# Side-chain swaps in a minibinder for a Streptomyces zinc ribbon protein

The target was a zinc ribbon domain-containing protein from Streptomyces.

Target sequence: MTKKPTASTEARDLRALLEAVRDALTLDYGVPDHDERLKERAGLAQVVLRDGLDVPDRIGWNADWLRHKLTAEETEAAERAKNRCRRCHRPFDPADTRHDGQARHRETPWCRWCVDRCHESTDFAHACPVCDPPRGGEAK

Starting minibinder: MSAAQRLYALLRRDQPDFLRFYAKYSGLTEEEAAAEIHRNLEAMGLDWRDASEIIDKNPASVLDPSLN

The predicted pose of the binder on its target:
């Protein structure tokens, strides 16, 4: 059975909860799916703040649950990023290299249709990371 | 199957992430966690069939009812 926290424990837990909420709402502008992710994070933060303020014995649990959800969300976002074309943002199969034909496409997070379009393009202003890979000119 | 066993199957299907977290946080197996959640819902007069919706709306609500 969970006991009521002491005042010093409650303060520590409340700080942890506030920091978790701050981190949930601190999503870098320009990450994939930013608006949808921020909306979901705000919903999660609202629920854990309400419960933590209403039931002080659960402040620590709520902080830990929000941290768990943020970690899971970041993992899922990273997996989605692996499987979304960075040019057209549609899902694609990264294992499908048949249209790639070129050794470098497994290094490029573009779907085969965007790669095919880039290879067929006559627009000289169009930059393609497959056709025009970044030059290795850094110190390391 | 008992109601607790049926809740375990429901949570494993519909709330596997929550069940895993709850079990880890509480130092229980997932089956033991489901049994505890079942007891907590019963103590609050809530229907275990609604557990997934309850967890979605307020995940901490399935903890020890003495805190509510």

All structures and outcomes described here were computed, and none was measured.

## L63A and L67H

The consequence of L63A with L67H was much weaker predicted binding than in the parent, the best design so far. Binder L63, in helix 5, had packed against target R58 and W61, while loop residue L67 only grazed target V55 and R58. The variant could not be placed on the target with confidence. Alanine lacks leucine's nonpolar reach, so lost packing at 63 was a plausible cause, though the histidine may have contributed. The starting design remained the parent.

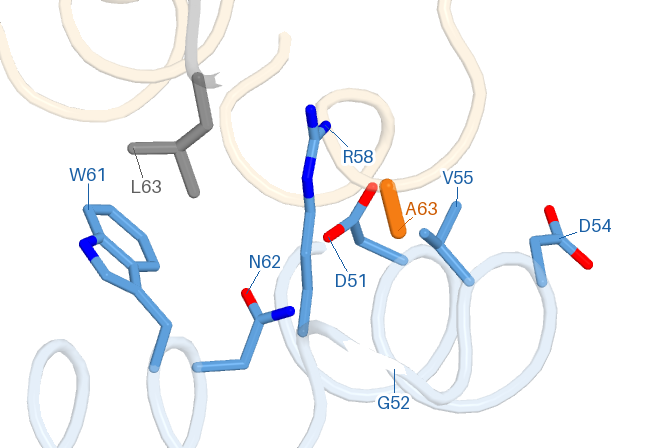
L63A near target V55, R58 and W61, with the variant laid onto the parent's pose, the old side chain in gray, the new one in orange and target residues in blue. Only one of the repeated predictions is pictured each time, with dashes for its possible hydrogen bonds; the text goes by what most predictions agree on, which may be fewer bonds.

## F21Y and L67A

When F21Y and L67A went into the binder, predicted affinity fell sharply. Binder F21, in helix 2, had rested against target W61, D64, W65 and H68, and no reliable binding arrangement emerged after the swaps. Tyrosine adds a hydroxyl, which is costly to bury without a hydrogen-bond partner. That may have mattered more than shortening the peripheral L67, but the effects were not separated. Neither swap was kept.

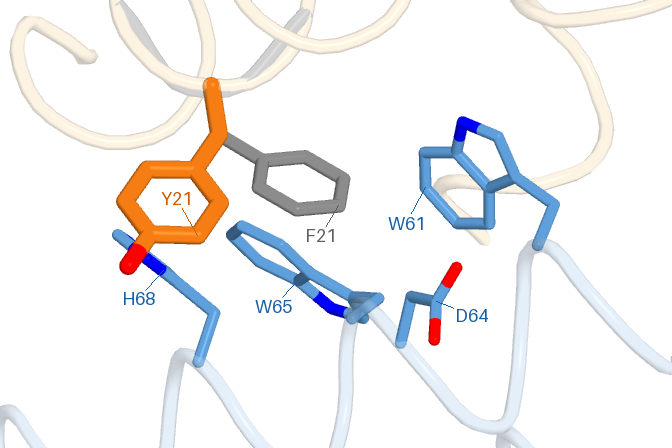
F21Y beside target W61, D64, W65 and H68, with the variant laid onto the parent's pose.

## F18I and K57Y

F18I with K57Y seemed to diminish predicted affinity. Binder F18, also in helix 2, had packed on target W61 and W65, whereas K57 in helix 4 made only glancing contact with target V47. The variant's position on the target was uncertain. Branched isoleucine offers no flat face to tryptophan rings and may have fitted them less well, although losing the charge at 57 could also have counted. The parent stood.

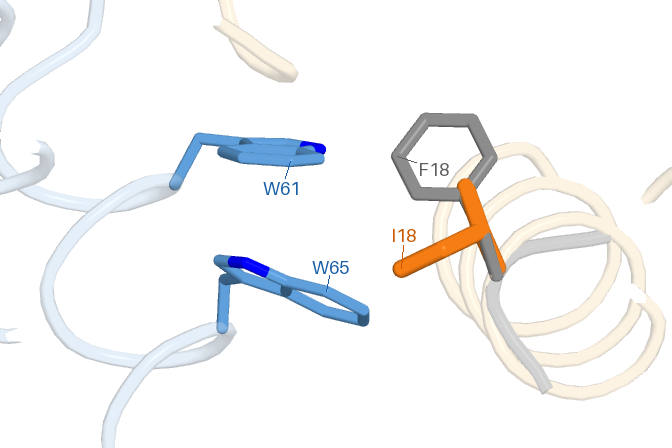
F18I beside target W61 and W65, with the variant superposed on the parent's pose.

## Y25S and L63A

For the Y25S, L63A variant, the predicted verdict was an impaired binder. Binder Y25, in helix 2, had lain against target W61 and D64, and L63 had also touched that tryptophan. The model found no dependable pose once both were shortened. Serine and alanine probably left too little surface to cover target W61, and both were discarded.

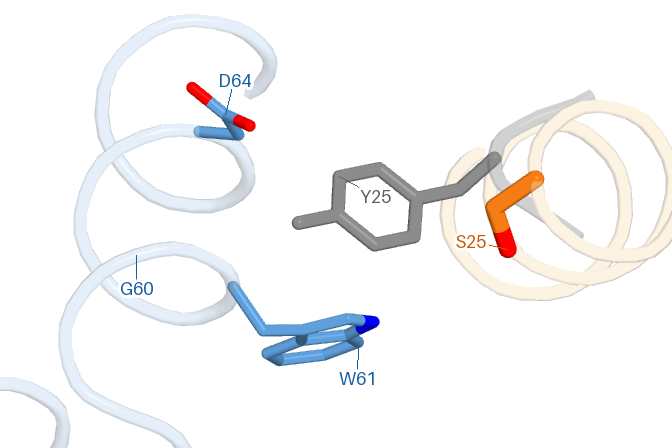
Y25S near target G60, W61 and D64, with the variant laid onto the parent's pose.

## M44R and K57R

Together, M44R and K57R greatly strengthened predicted binding. Binder position 44, in helix 3, had no steady target contact as either residue. R57 brushed target V47, as the lysine had, and also target R50. The clearer changes lay next door, where binder loop residue N58 gained a hydrogen bond and packing with target D51, and binder P59 lost its packing on target V47.

An asparagine amide is a good hydrogen-bond donor for aspartate, so the arginines may have helped indirectly by settling this loop. Their own contacts did not explain the gain, and neither could be credited alone. This variant became the parent.

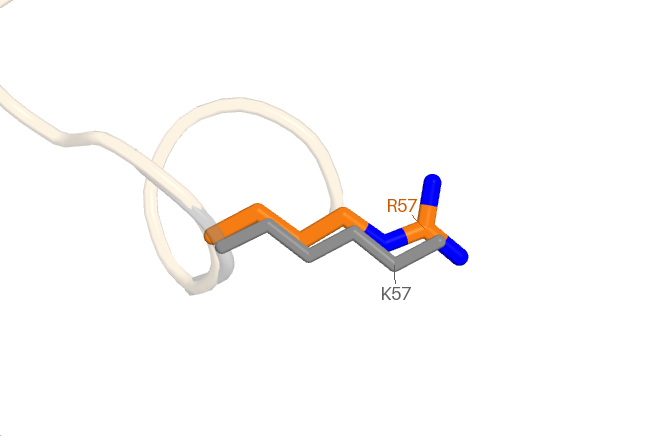
K57R in the binder, with no target residue close enough to be drawn.

## F18Y and Y25E

With F18Y and Y25E in the binder, predicted affinity dropped steeply. Y18 still packed on target W61 and W65. In the current parent, binder Y25 had packed on target W61 and D64 and hydrogen-bonded to the latter. E25 lost those contacts and put a negative charge close to the aspartate, making repulsion a likely contributor.

Binder R57 gained a backbone hydrogen bond to target R50, and binder P59 touched target V47 again, but these gains evidently did not compensate. The parent was retained.

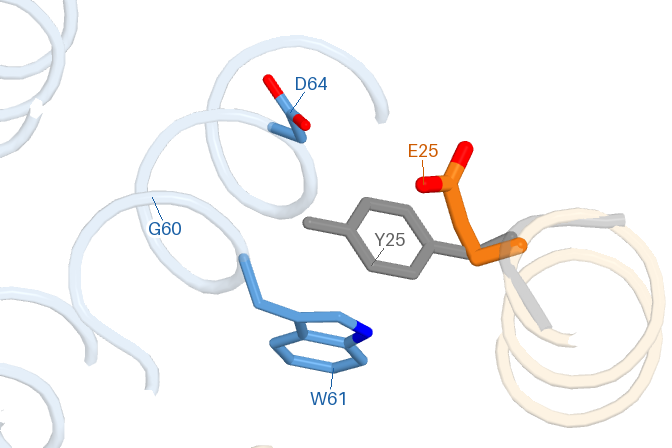
Y25E near target G60, W61 and D64.

## A3G and Y25R

A3G with Y25R appeared to enhance predicted affinity. Binder position 3, in helix 1, made no lasting target contact before or after. R25 preserved the tyrosine's packing on target W61 and D64 and replaced the hydrogen bond to that aspartate with a salt bridge.

Arginine suits such a site because its long stem can lie against a ring while its positive tip meets a carboxylate. The contrast with glutamate supported this reading, although Y25R was never tested without A3G. Both swaps passed into the new parent.

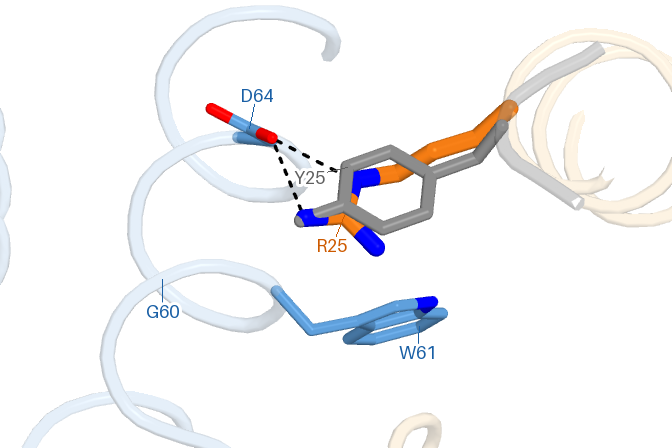
Y25R near target G60, W61 and D64.

## F21H and R25Y

The variant carrying F21H and R25Y was predicted to be a severely impaired binder. It had no trustworthy pose, whereas the parent had binder F21 against target W61, D64, W65 and H68, and R25 paired with target D64. Tyrosine at 25 had been compatible with a defined pose earlier, so suspicion fell mainly on histidine, which is smaller and more polar than phenylalanine. Giving up the salt bridge probably added to the cost. Both swaps were dropped.

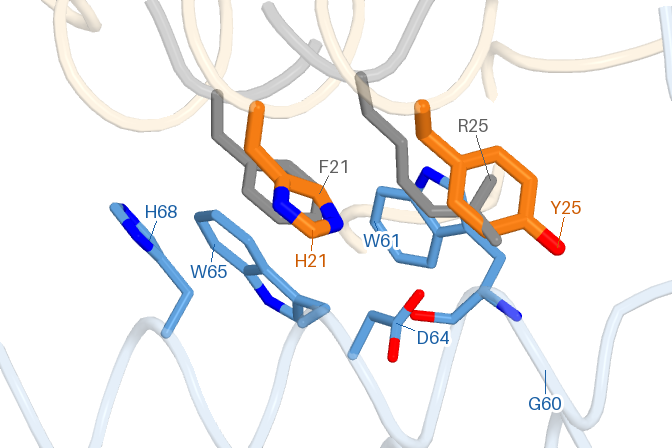
F21H and R25Y with target G60, W61, D64, W65 and H68.

## A9E and L63F

The result of A9E with L63F was a large loss of predicted binding strength. Binder position 9, in helix 1, formed no steady target contact either way, and F63 packed on target R58 and W61 as leucine had.

The neighbors changed, however. Binder N58 lost its hydrogen bond and packing with target D51. Binder A60 left target W61 and instead packed on target D51, forming a backbone hydrogen bond with it. The bulkier ring may have pushed this segment into a poorer fit. The parent was unchanged.

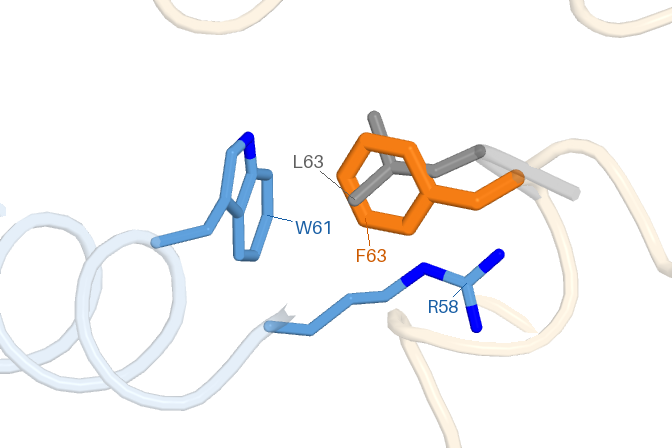
L63F against target R58 and W61.

## F21W and P59M

When F21W and P59M were introduced, predicted affinity fell a long way. Binder F21 and P59, the latter in helix 5, had both packed on target W61 and W65, and the variant could not be positioned reliably. Tryptophan may have been too large for the space at 21, while methionine replaced a compact, backbone-constraining ring with a flexible chain. Either could have disturbed the fit, and neither was carried forward.

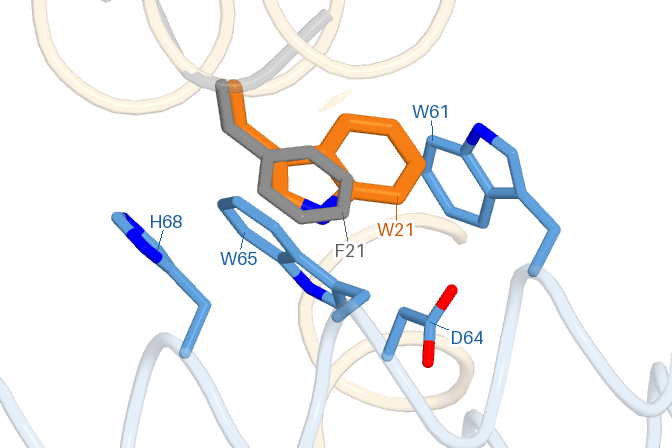
F21W among target W61, D64, W65 and H68, with the variant overlaid on the parent's pose.

## Y22H and D64E

Y22H with D64E seemed to diminish predicted affinity greatly. Binder Y22, in helix 2, had lightly touched target W61, and histidine made no consistent contact. The binder's own D64, a loop residue, had formed a salt bridge with target R58. Glutamate kept that bridge but came close to the like charge of target D57, and binder N58 stopped packing on target D51.

The extra methylene may have carried the charge too far, although Y22H could share the blame. The parent stayed in place.

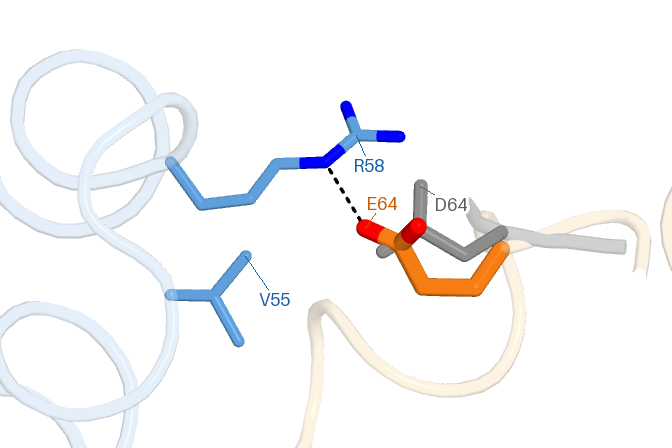
Binder swap D64E near target V55 and R58.

## N58Y and A60W

The computed verdict on the N58Y, A60W variant was a much poorer binder. Binder Y58 had no steady target contact, so the asparagine's hydrogen bond and packing with target D51 were gone. At position 60 in helix 5, alanine had packed on target W61, whereas tryptophan lay against target V47, D51 and R58. The salt bridge from binder D64 to target R58 also disappeared.

The new bulk apparently came at the expense of better-matched polar contacts. Both swaps were rejected.

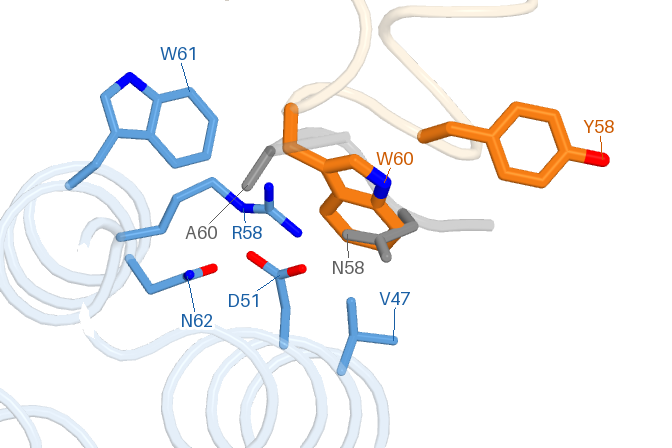
A60W and N58Y near target V47, D51, R58, W61 and N62.

## F21Y and D64Q

F21Y with D64Q resulted in far weaker predicted binding. This time binder Y21 could be placed, and it packed on target W61, W65 and H68 but no longer on target D64. At binder position 64, neutral glutamine lost the salt bridge to target R58 and found no stable substitute. The missing charge and the added hydroxyl were both plausible liabilities. The parent was kept.

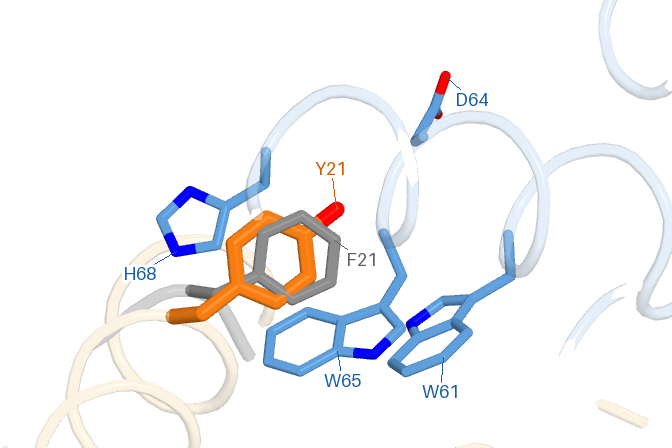
F21Y against target W61, D64, W65 and H68.

## F21W and R25I

Putting F21W and R25I into the binder lowered predicted affinity substantially. No convincing pose remained in which to compare contacts. Tryptophan again enlarged the side chain that had fitted against target W61, D64, W65 and H68, and isoleucine could not reproduce the salt bridge from binder R25 to target D64. Crowding and lost charge pairing may have acted together. Neither swap was adopted.

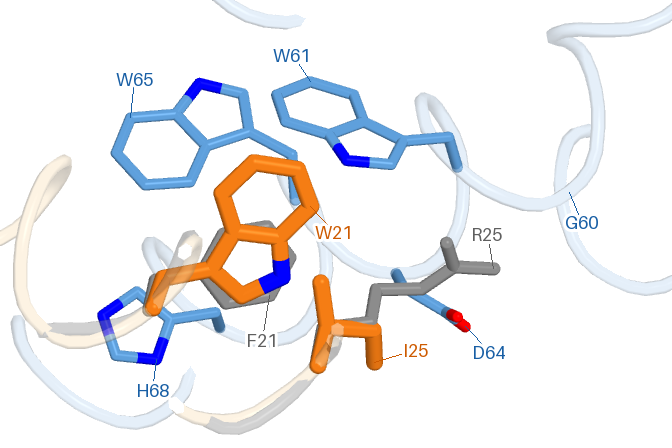
F21W and R25I near target G60, W61, D64, W65 and H68, with the variant laid onto the parent's pose.

## F21L and Y22M

F21L with Y22M appeared to cut predicted affinity sharply. The swaps removed adjacent rings from binder helix 2, where F21 had packed broadly across the target's aromatic patch and Y22 had skimmed target W61. The model could not settle on a placement. Leucine and methionine are both nonpolar, which suggested that hydrophobicity without the ring shape was not enough. The parent again stood.

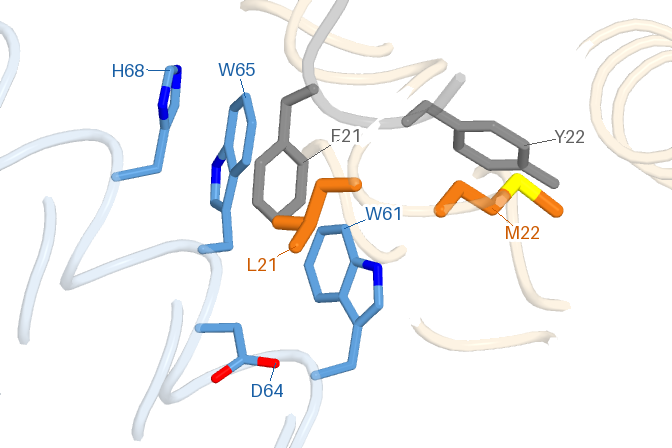
F21L beside target W61, D64, W65 and H68, with the variant superposed on the parent's pose.

## R57H and L63F

For the R57H, L63F variant, the prediction was a heavily impaired binder. Binder R57 had only skirted target V47, while H57 made a backbone hydrogen bond to target R50. F63 still packed on target R58 and W61, but the pose shifted, and binder P59 lost contact with target W61.

As in the earlier L63F variant, binder N58 released target D51, and binder A60 took up packing and a backbone hydrogen bond there. Seeing this with different accompanying swaps pointed to the phenylalanine as the likely cause. Both swaps were set aside.

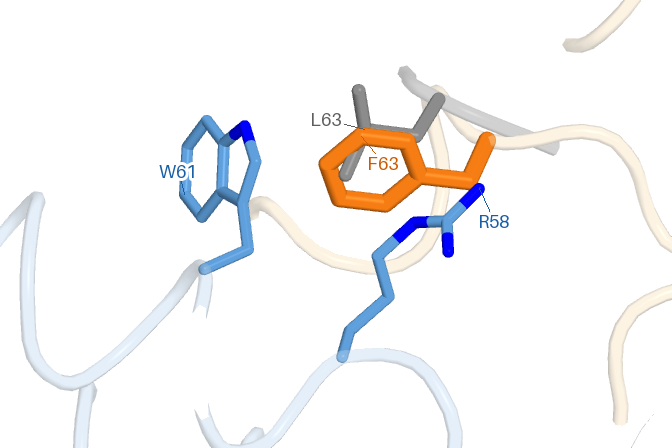
L63F beside target R58 and W61.

## The design carrying A3G, Y25R, M44R and K57R

The best design overall combined these swaps. Its modelled interface was confident, and it was predicted to bind far better than the starting design.

Final sequence: MSGAQRLYALLRRDQPDFLRFYAKRSGLTEEEAAAEIHRNLEARGLDWRDASEIIDRNPASVLDPSLN

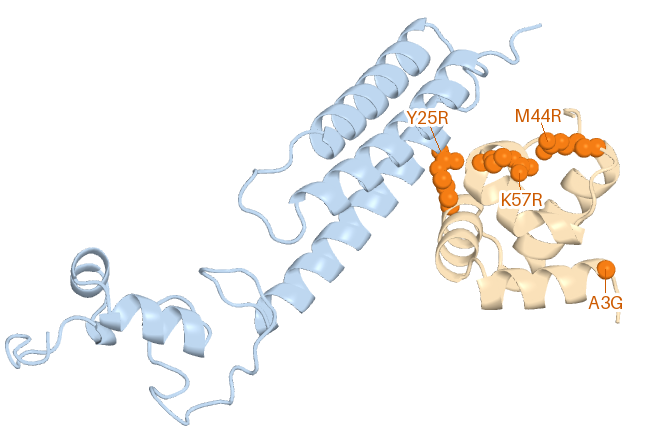
The whole final complex, with the target in pale blue, the binder in pale orange and side chains that differ from the start as orange spheres.

## What the predictions favored at this target

The predictions favored close nonpolar packing around target W61 and W65, carried by binder F18, F21, P59, A60 and L63. Phenylalanine was preferred at 18 and especially at 21, where every variant with tyrosine, histidine, tryptophan or leucine fared much worse. Helix 5 did best with compact proline at 59, small alanine at 60 and medium-sized leucine at 63.

Around that core, the models favored matched polar partners: binder R25 for target D64, binder N58 for target D51, and binder D64 for target R58. Binder D17 hydrogen-bonded to and packed on target H68, but was never varied. The arginines at binder positions 44 and 57 accompanied a large predicted gain despite little direct contact.

The changes to avoid, on these predictions, were a negative charge or lost packing at binder position 25, a longer or neutral side chain at 64, bulky rings at 58, 60 or 63, and trimming 63 to alanine. Because every variant carried a pair of swaps, each of these preferences remained an inference.